How can a small protein hold on to a surface that mixes positively charged arginines with aromatic rings and exposed backbone? Charges need partners, rings need cover, and backbone groups need hydrogen bonds, all within a small area. This is the problem posed by the target, a DNA-binding PadR family transcriptional regulator from Catenuloplanes.

Target sequence: MNPIRVTPVVADVLAVFLRDPAAERYGLDLIRGSGHAGGTVYPILFRLRAGGWAEARWEDAGDRPARRRYRLTGDGIRTAVGGVA

Starting design, a 93-residue minibinder: DEEEEEELEDLIILYDNASEKLIEIIVKALAEKGADDEETINRVYNKIAGPFSDVLKDEKIDIKELKKVVKSLESIVEVAGGDKEKFKKLINQ

Co-folded model of the target and the binder:
């Protein structure tokens, strides 16, 4: 699979993750932190996950809705910082 | 207020879950047609989910509005799983 192209919009989403790569994010964090609507953020998140640059995990919440948390993988961090010129 | 904050958090989670299920269903359907390129995925997703995309961008989220959005997204996801002809018509535009 070809690497995701880091357009300005994709870069805005990646920047949210890079503020603290160890922190897991919700979709709302990405929407508000990037300044882009869900119609833009979710396709990008899907592509990041499909390319192995982001991953999601379920958090079991008992009686409340299960949460999905997102983070960049090691490859995703390297991609987000632009690798090396 | 605390109960409203928990309800809001739950609705945001449900919105996230439905949005991710929807993108997965769209990509699967487009892949079956050999049309799962990035541009087509983005166009179809935004055609379906675009009307609901701005609900979370507001600084103050209206719980009543978000509840309607979540119900709409979950209904679309259910149709995509149950009424394939209706869903195919939706994505073939």
């Amino acid at each position: 699979m070809n690497p995701i192209r880091v357009t300005p919009v994709v870069a805005d989403v990646l920047a949210v993750f890079l503020r603290d790569p160890a922190a897991e994010r919700y979709g709302l964090d990405l929407i508000r932190g990037s300044g882009h609507a869900g119609g833009t953020v979710y396709p990008i998140l899907f592509r990041l996950r499909a390319g192995g640059w982001a991953e999601a995990r379920w958090e079991d919440a008992g009686d409340r809705p299960a949460r999905r948390r997102y983070r960049l993988t090691g490859d995703g961090i390297r991609t987000a910082v632009g690798g090396v010129a | 207020d605390e109960e409203e904050e928990e309800e809001l958090e739950d609705l945001i989670i449900l919105y996230d879950n439905a949005s991710e299920k929807l993108i997965e269903i769209i990509v699967k359907a487009l892949a079956e047609k050999g049309a799962d390129d990035e541009e087509t995925i983005n166009r179809v997703y935004n055609k379906i989910a675009g009307p609901f995309s701005d609900v979370l961008k507001d600084e103050k989220i209206d719980i009543k509005e978000l509840k309607k959005v979540v119900k709409s997204l979950e209904s679309i996801v259910e149709v995509a799983g149950g009424d394939k002809e209706k869903f195919k018509k939706l994505i073939n535009q």

All structures and outcomes here come from computer prediction, and none has been checked by experiment. Each mutant of the binder is compared with the reference, the best design up to that point.

## Mutant 1: L14D

Leu14, in the binder's first helix, rests against target Pro65. What does L14D do?

Computed binding goes down sharply, and the complex cannot be modelled with confidence. A carboxylate is probably a poor replacement for leucine beside a nonpolar proline ring.

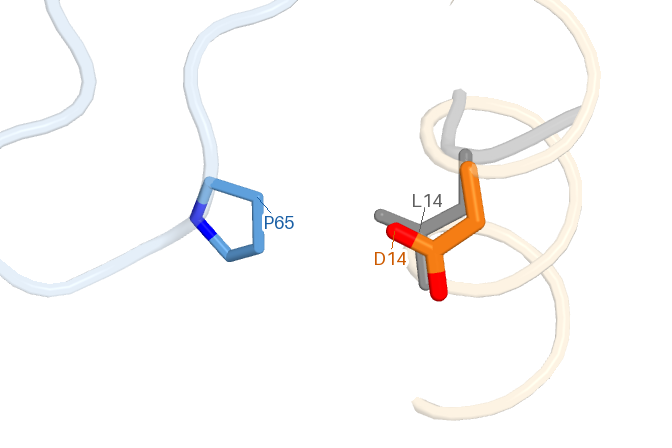
L14D near target Pro65, with the old side chain gray, the new one orange and target residues blue. In every panel, a dashed line is a polar contact in that particular model; the text counts only contacts that most of the models share.

## Mutant 2: N17H/V27T

In the first helix, Asn17 touches target Trp58 and hydrogen-bonds to the Ala66 backbone, while Val27 meets target Phe46. How does N17H/V27T fare?

It is predicted to bind far more weakly, with no reliable pose. Histidine may not fit the asparagine's place, or threonine may be too polar for the phenyl ring; the effects cannot be separated.

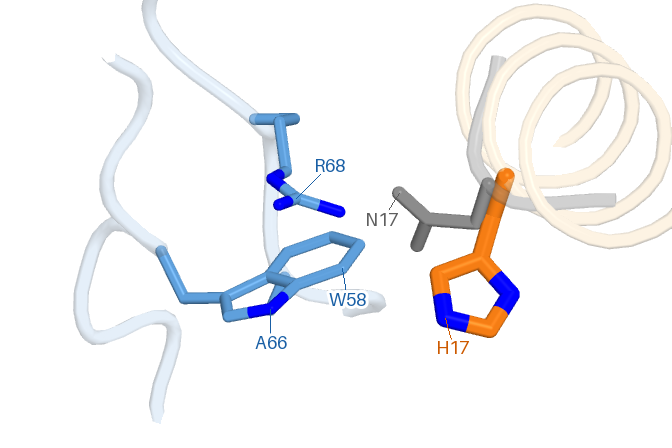
N17H with target Trp58, Ala66 and Arg68.

## Mutant 3: S53G

Ser53, in the second helix, hydrogen-bonds to the target backbone at Gly38 and Gly39. What follows from S53G?

The substitution is computed to be unfavorable. Gly53 makes no lasting contact, and binder Leu56 and Asp58 lose their backbone hydrogen bonds to target Arg32. Removing the side chain and adding flexibility may loosen this whole stretch.

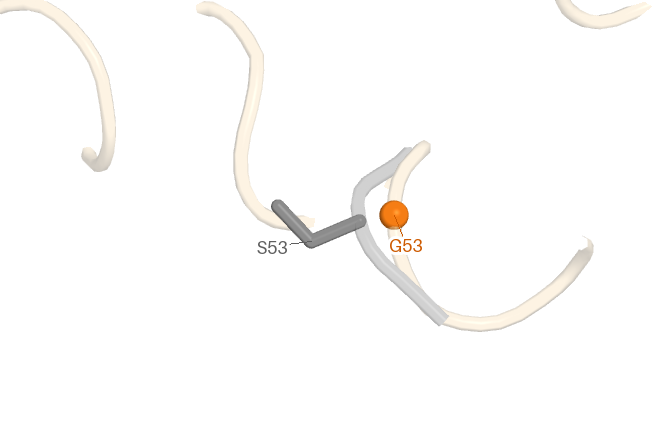
S53G, with the old binder laid onto the new pose and no target residue near enough to draw.

## Mutant 4: I13W

Ile13, in the first helix, lies against target Pro65 and Arg67. What is the effect of I13W?

Computed binding drops steeply, and no trustworthy pose emerges. The indole ring may be too bulky for the space beside this target loop.

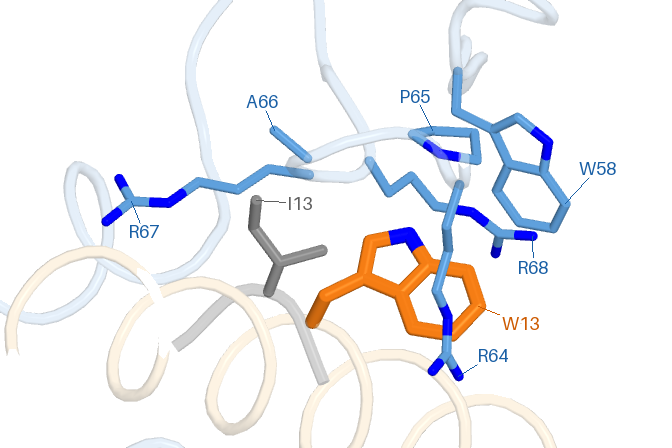
I13W with target Trp58 and the stretch from Arg64 to Arg68.

## Mutant 5: D16E

Asp16, in the first helix, touches target Tyr42 and hydrogen-bonds to it and to Tyr70. What does one more methylene, in D16E, do?

This mutant is predicted to bind much more tightly and becomes the reference. Glu16 changes partners, touching target Gly27, hydrogen-bonding to the Leu28 backbone and forming a salt bridge with Arg67. The extra reach probably lets the carboxylate pair with both a charge and a backbone amide, outweighing the lost tyrosine bonds and binder Tyr15's reduced contact with target Tyr42.

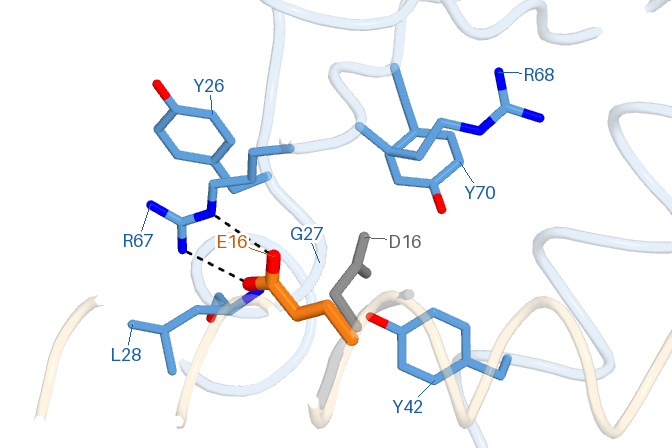
D16E with target Gly27, Leu28, Tyr42, Arg67 and Tyr70.

## Mutant 6: E20W/E59H

Glu20, in the first helix, forms salt bridges with target Arg49 and Arg68, hydrogen-bonds to Tyr70 and touches Tyr42. Binder loop residue Glu59 only grazes target Arg32. What happens with E20W/E59H?

The pair is computed to be highly unfavorable, leaving the pose uncertain. Losing Glu20's polar network is the likelier cause, though neither substitution is tested alone.

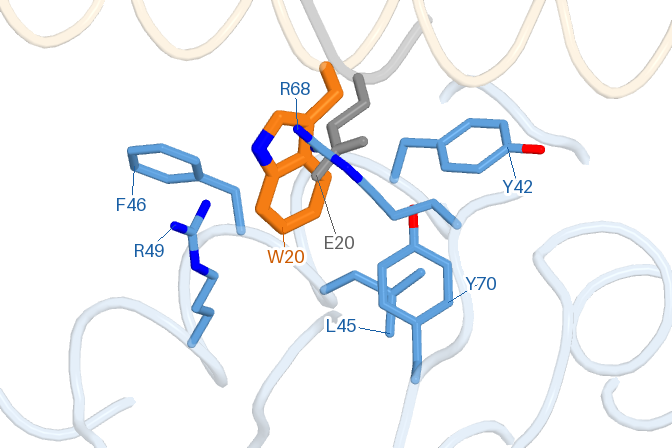
E20W with target Tyr42, Arg49, Arg68 and Tyr70.

## Mutant 7: S53D

Ser53 still bonds to the target backbone at Gly38 and Gly39. How does S53D compare?

Computed binding goes up, and the reference now carries D16E/S53D. Asp53 keeps a hydrogen bond to target Gly39 and settles against Ala37, although binder Asn46, Leu56 and Lys57 each lose a contact. A carboxylate may suit the exposed amides near the start of this target helix better than a hydroxyl does, while glycine offers them no side chain at all.

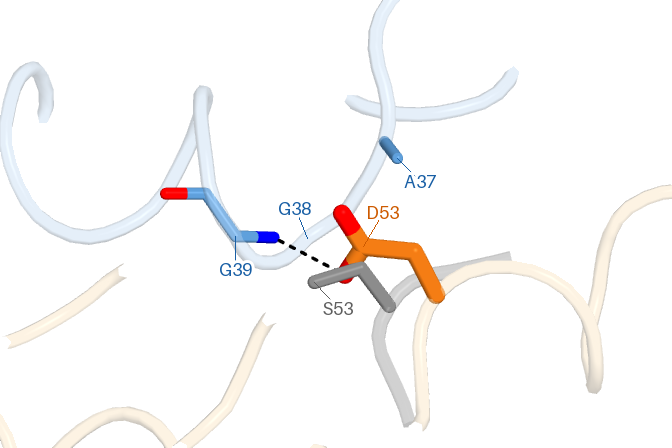
S53D with target Ala37, Gly38 and Gly39.

## Mutant 8: E6R/D62S

Glu6, in the first helix, touches target Arg64 and makes a backbone hydrogen bond with it. Binder loop residue Asp62 has no regular partner. What does E6R/D62S do?

Computed binding stays about level, so the reference stands. Arg6 still touches target Arg64 despite their like charges, and Ser62 makes no stable contact. Charge may matter little at position 6.

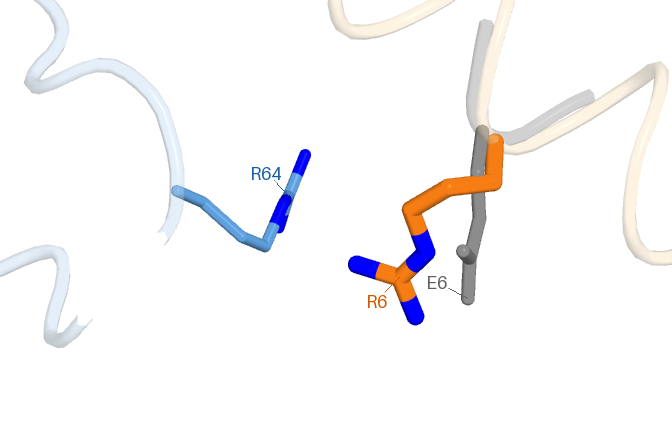
E6R beside target Arg64.

## Mutant 9: A49M

Ala49, in the second helix, has no consistent contact with the target. What comes of the longer side chain in A49M?

The substitution is computed to be roughly neutral and is not kept. Met49 reaches target Gly39 and binder Leu56 regains target Leu28, but binder Glu24 loses target Phe46. These changes may simply cancel.

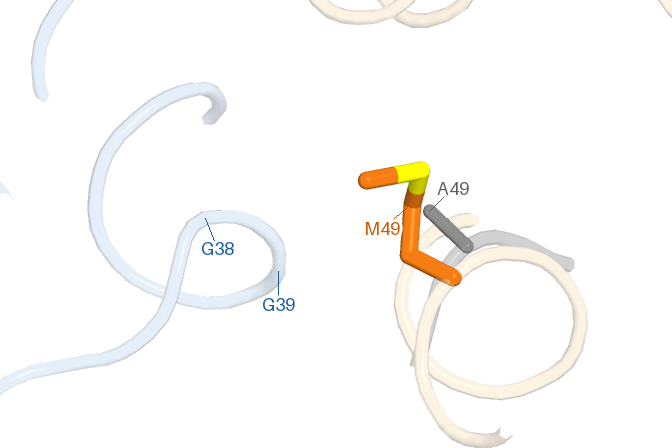
A49M with target Gly38 and Gly39.

## Mutant 10: Y15F

Tyr15, in the first helix, only brushes target Ile31, Gly38 and Tyr42. How does Y15F, which removes its hydroxyl, fare?

It is predicted to bind much more weakly. Phe15 holds no contact, binder Glu16 loses target Gly27, and binder Tyr45 loses target Tyr42. The hydroxyl may help position its neighbors, but its own faint contacts do not explain so large an effect.

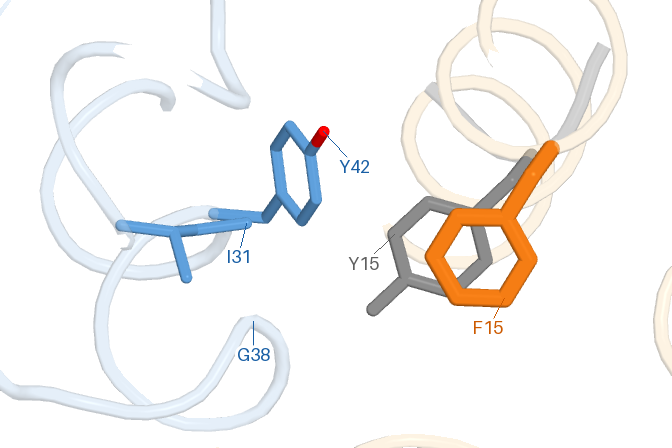
Y15F with target Ile31, Gly38 and Tyr42.

## Mutant 11: E16L/E20F

Glu16 engages target Gly27, Leu28 and Arg67, while Glu20 engages target Tyr42, Arg49, Arg68 and Tyr70. What happens when E16L/E20F makes both nonpolar?

Computed binding falls a long way, and the binder cannot be placed reliably. Neither new side chain can form a salt bridge, which probably leaves three target arginines poorly compensated. Each substitution's share is unknown.

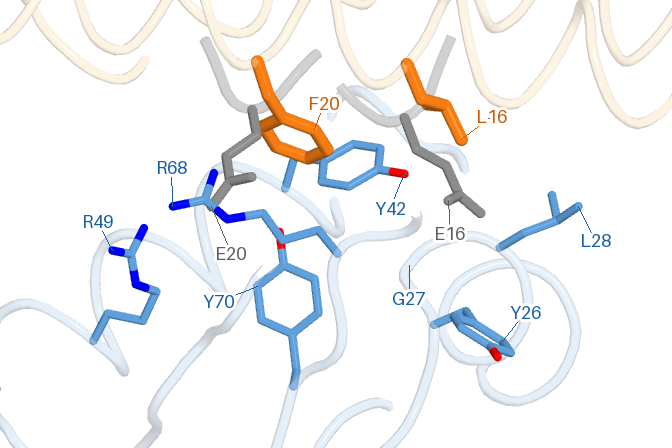
E16L/E20F with target Leu28, Tyr42, Arg49, Arg68 and Tyr70.

## Mutant 12: I13W

Ile13 still meets target Pro65 and Arg67. What does I13W do in a reference carrying D16E/S53D?

It is again computed to be strongly unfavorable. Trp13 touches target Pro65 and Ala66 and hydrogen-bonds to the latter's backbone. Binder Tyr15 and Glu16 gain contacts with target Tyr42, but binder Asp10 and Leu14 lose target Pro65, and binder Ile12 loses target Leu28. The bulky ring seems to displace its neighbors.

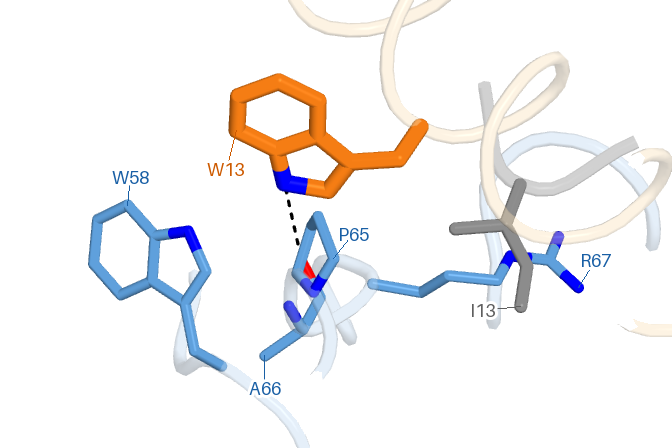
I13W with target Trp58, Pro65, Ala66 and Arg67.

## Mutant 13: E6R/E38Q

Glu6 sits against target Arg64, and Glu38, in the second helix, forms a salt bridge with target Arg47. What is the result of E6R/E38Q?

The mutant is predicted to bind more tightly, and both substitutions join the reference. Arg6 keeps the contact and backbone bond with target Arg64. Gln38 gives up the salt bridge but touches target Ile4, Arg5 and Arg47 and hydrogen-bonds to the Arg5 backbone. Binder Glu39 gains a salt bridge with target Arg5, while binder Glu16 and Glu20 each lose a contact. This new hold on the target's N-terminal loop plausibly explains the gain, although E38Q is never tested alone.

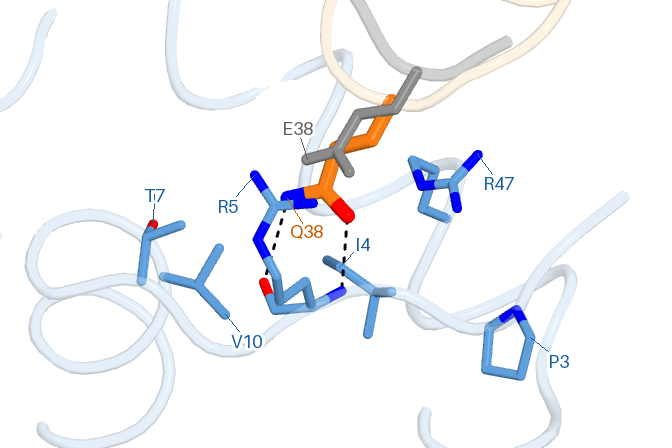
E38Q with target Ile4, Arg5 and Arg47.

## Mutant 14: Y15F

Tyr15 remains in light contact with target Ile31, Gly38 and Tyr42. How does Y15F behave in the new reference?

Once more, computed binding goes down sharply. Phe15 has no lasting partner. Binder Asn42 gains target Pro43, but binder Glu20 and Glu24 lose their salt bridges to target Arg49, and binder Gln38 loses its bond to target Arg5. The hydroxyl's role again appears indirect.

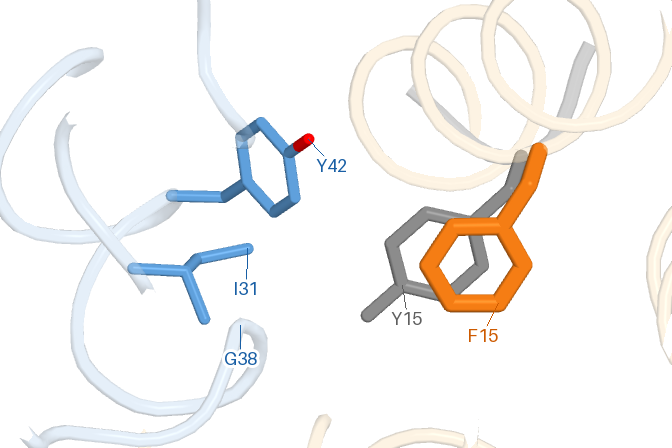
Y15F in the updated reference, with target Ile31, Gly38 and Tyr42.

## Mutant 15: E39S

Glu39, in the second helix, forms a salt bridge with target Arg5. What does E39S do?

Much weaker binding is predicted. Ser39 loses touch with the target, and binder Gln38 loses target Ile4 and its bond to the Arg5 backbone. The salt bridge probably helps hold that loop in place.

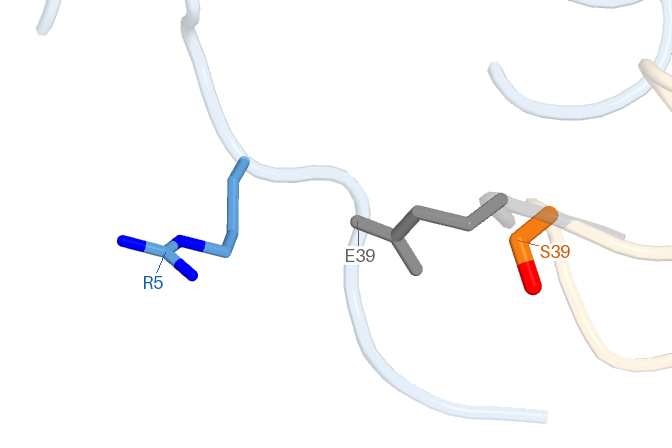
E39S near target Arg5.

## Mutant 16: I23M

Ile23, in the first helix, nestles against target Pro43 and Phe46. How does I23M fare?

The substitution is computed to be unfavorable. Met23 keeps both partners and adds target Tyr42, yet binder Glu24 loses target Phe46 and Arg49, and binder Gln38 loses some contact with target Arg5. The compact, branched isoleucine may seat the helix better than flexible methionine.

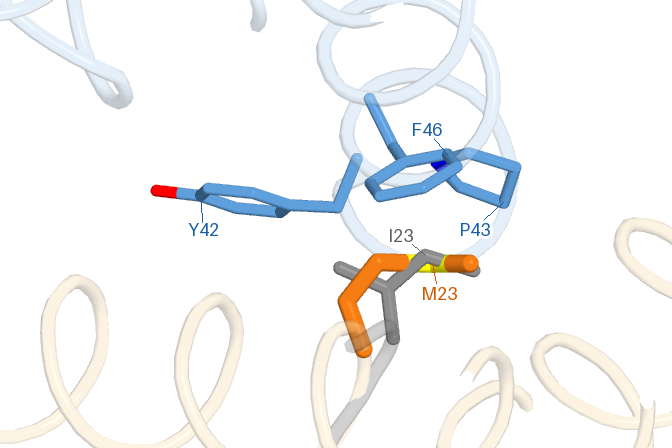
I23M with target Tyr42, Pro43 and Phe46.

## Mutant 17: I61L

Ile61, in a binder loop, makes only glancing contact with target Arg32. What follows from I61L?

Computed binding goes down by a wide margin. Leu61 is just as peripheral, binder Glu16 gains target Tyr42, and binder Glu24 and Gln38 lose contacts with target Arg49 and Arg5, respectively. The local contacts do not explain this; altered packing within the binder is one possibility.

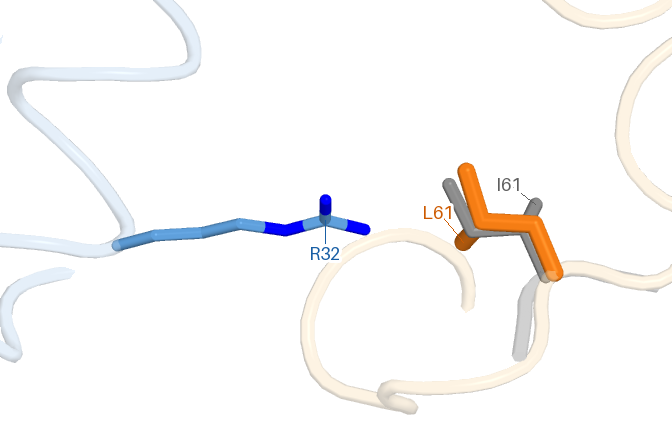
I61L near target Arg32.

## Mutant 18: I12N

Ile12, in the first helix, leans on target Leu28. What is the effect of I12N?

This mutant is predicted to bind far more weakly. Asn12 makes no stable contact and, despite a few new contacts elsewhere, binder Gln38 and Glu39 both release target Arg5. A polar amide probably cannot replace the hydrophobic pairing with leucine.

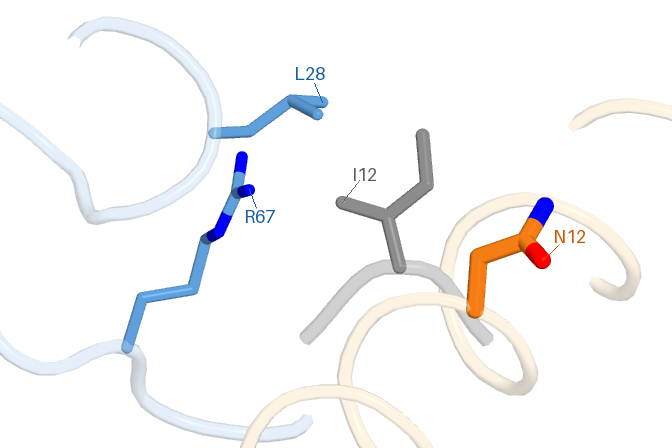
I12N with target Leu28 and Arg67.

## What the target wants

The best design is mutant 13, which carries E6R/D16E/E38Q/S53D. It has a confidently modelled interface and is predicted to bind much more tightly than the starting design.

Final sequence: DEEEERELEDLIILYENASEKLIEIIVKALAEKGADDQETINRVYNKIAGPFDDVLKDEKIDIKELKKVVKSLESIVEVAGGDKEKFKKLINQ

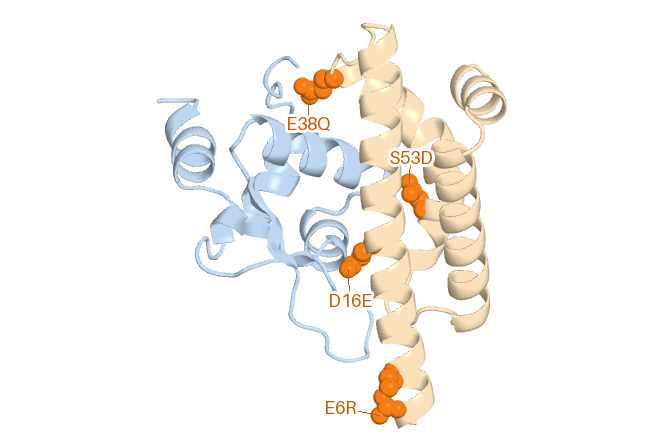
The final complex, with the target pale blue, the binder pale orange and the side chains that differ from the start as orange spheres.

The predictions favor a first helix that meets the target's arginines with acids: Glu16 reaching Arg67 and the Leu28 backbone, and Glu20 between Arg49 and Arg68. Binder Glu9, Asp10 and Glu24 add salt bridges, though they are untested. Among these charges, aliphatic side chains are preferred, with Ile12 on target Leu28, Ile13 and Leu14 on target Pro65, and Ile23 on target Pro43 and Phe46.

In the second helix, the models favor Asp53 at the target's Gly39 backbone, and Gln38 with acidic Glu39 at target Arg5. Binder positions 6, 49 and 62 appear tolerant of the changes tried.

The predictions argue against tryptophan at binder position 13, polar residues at 12 or 14, methionine at 23, glycine at 53 and serine at 39. They also disfavor the paired changes that remove Glu20 or replace Asn17 and Val27. Tyr15 and Ile61 are best retained, since even conservative substitutions at these lightly touching positions sharply lower computed binding.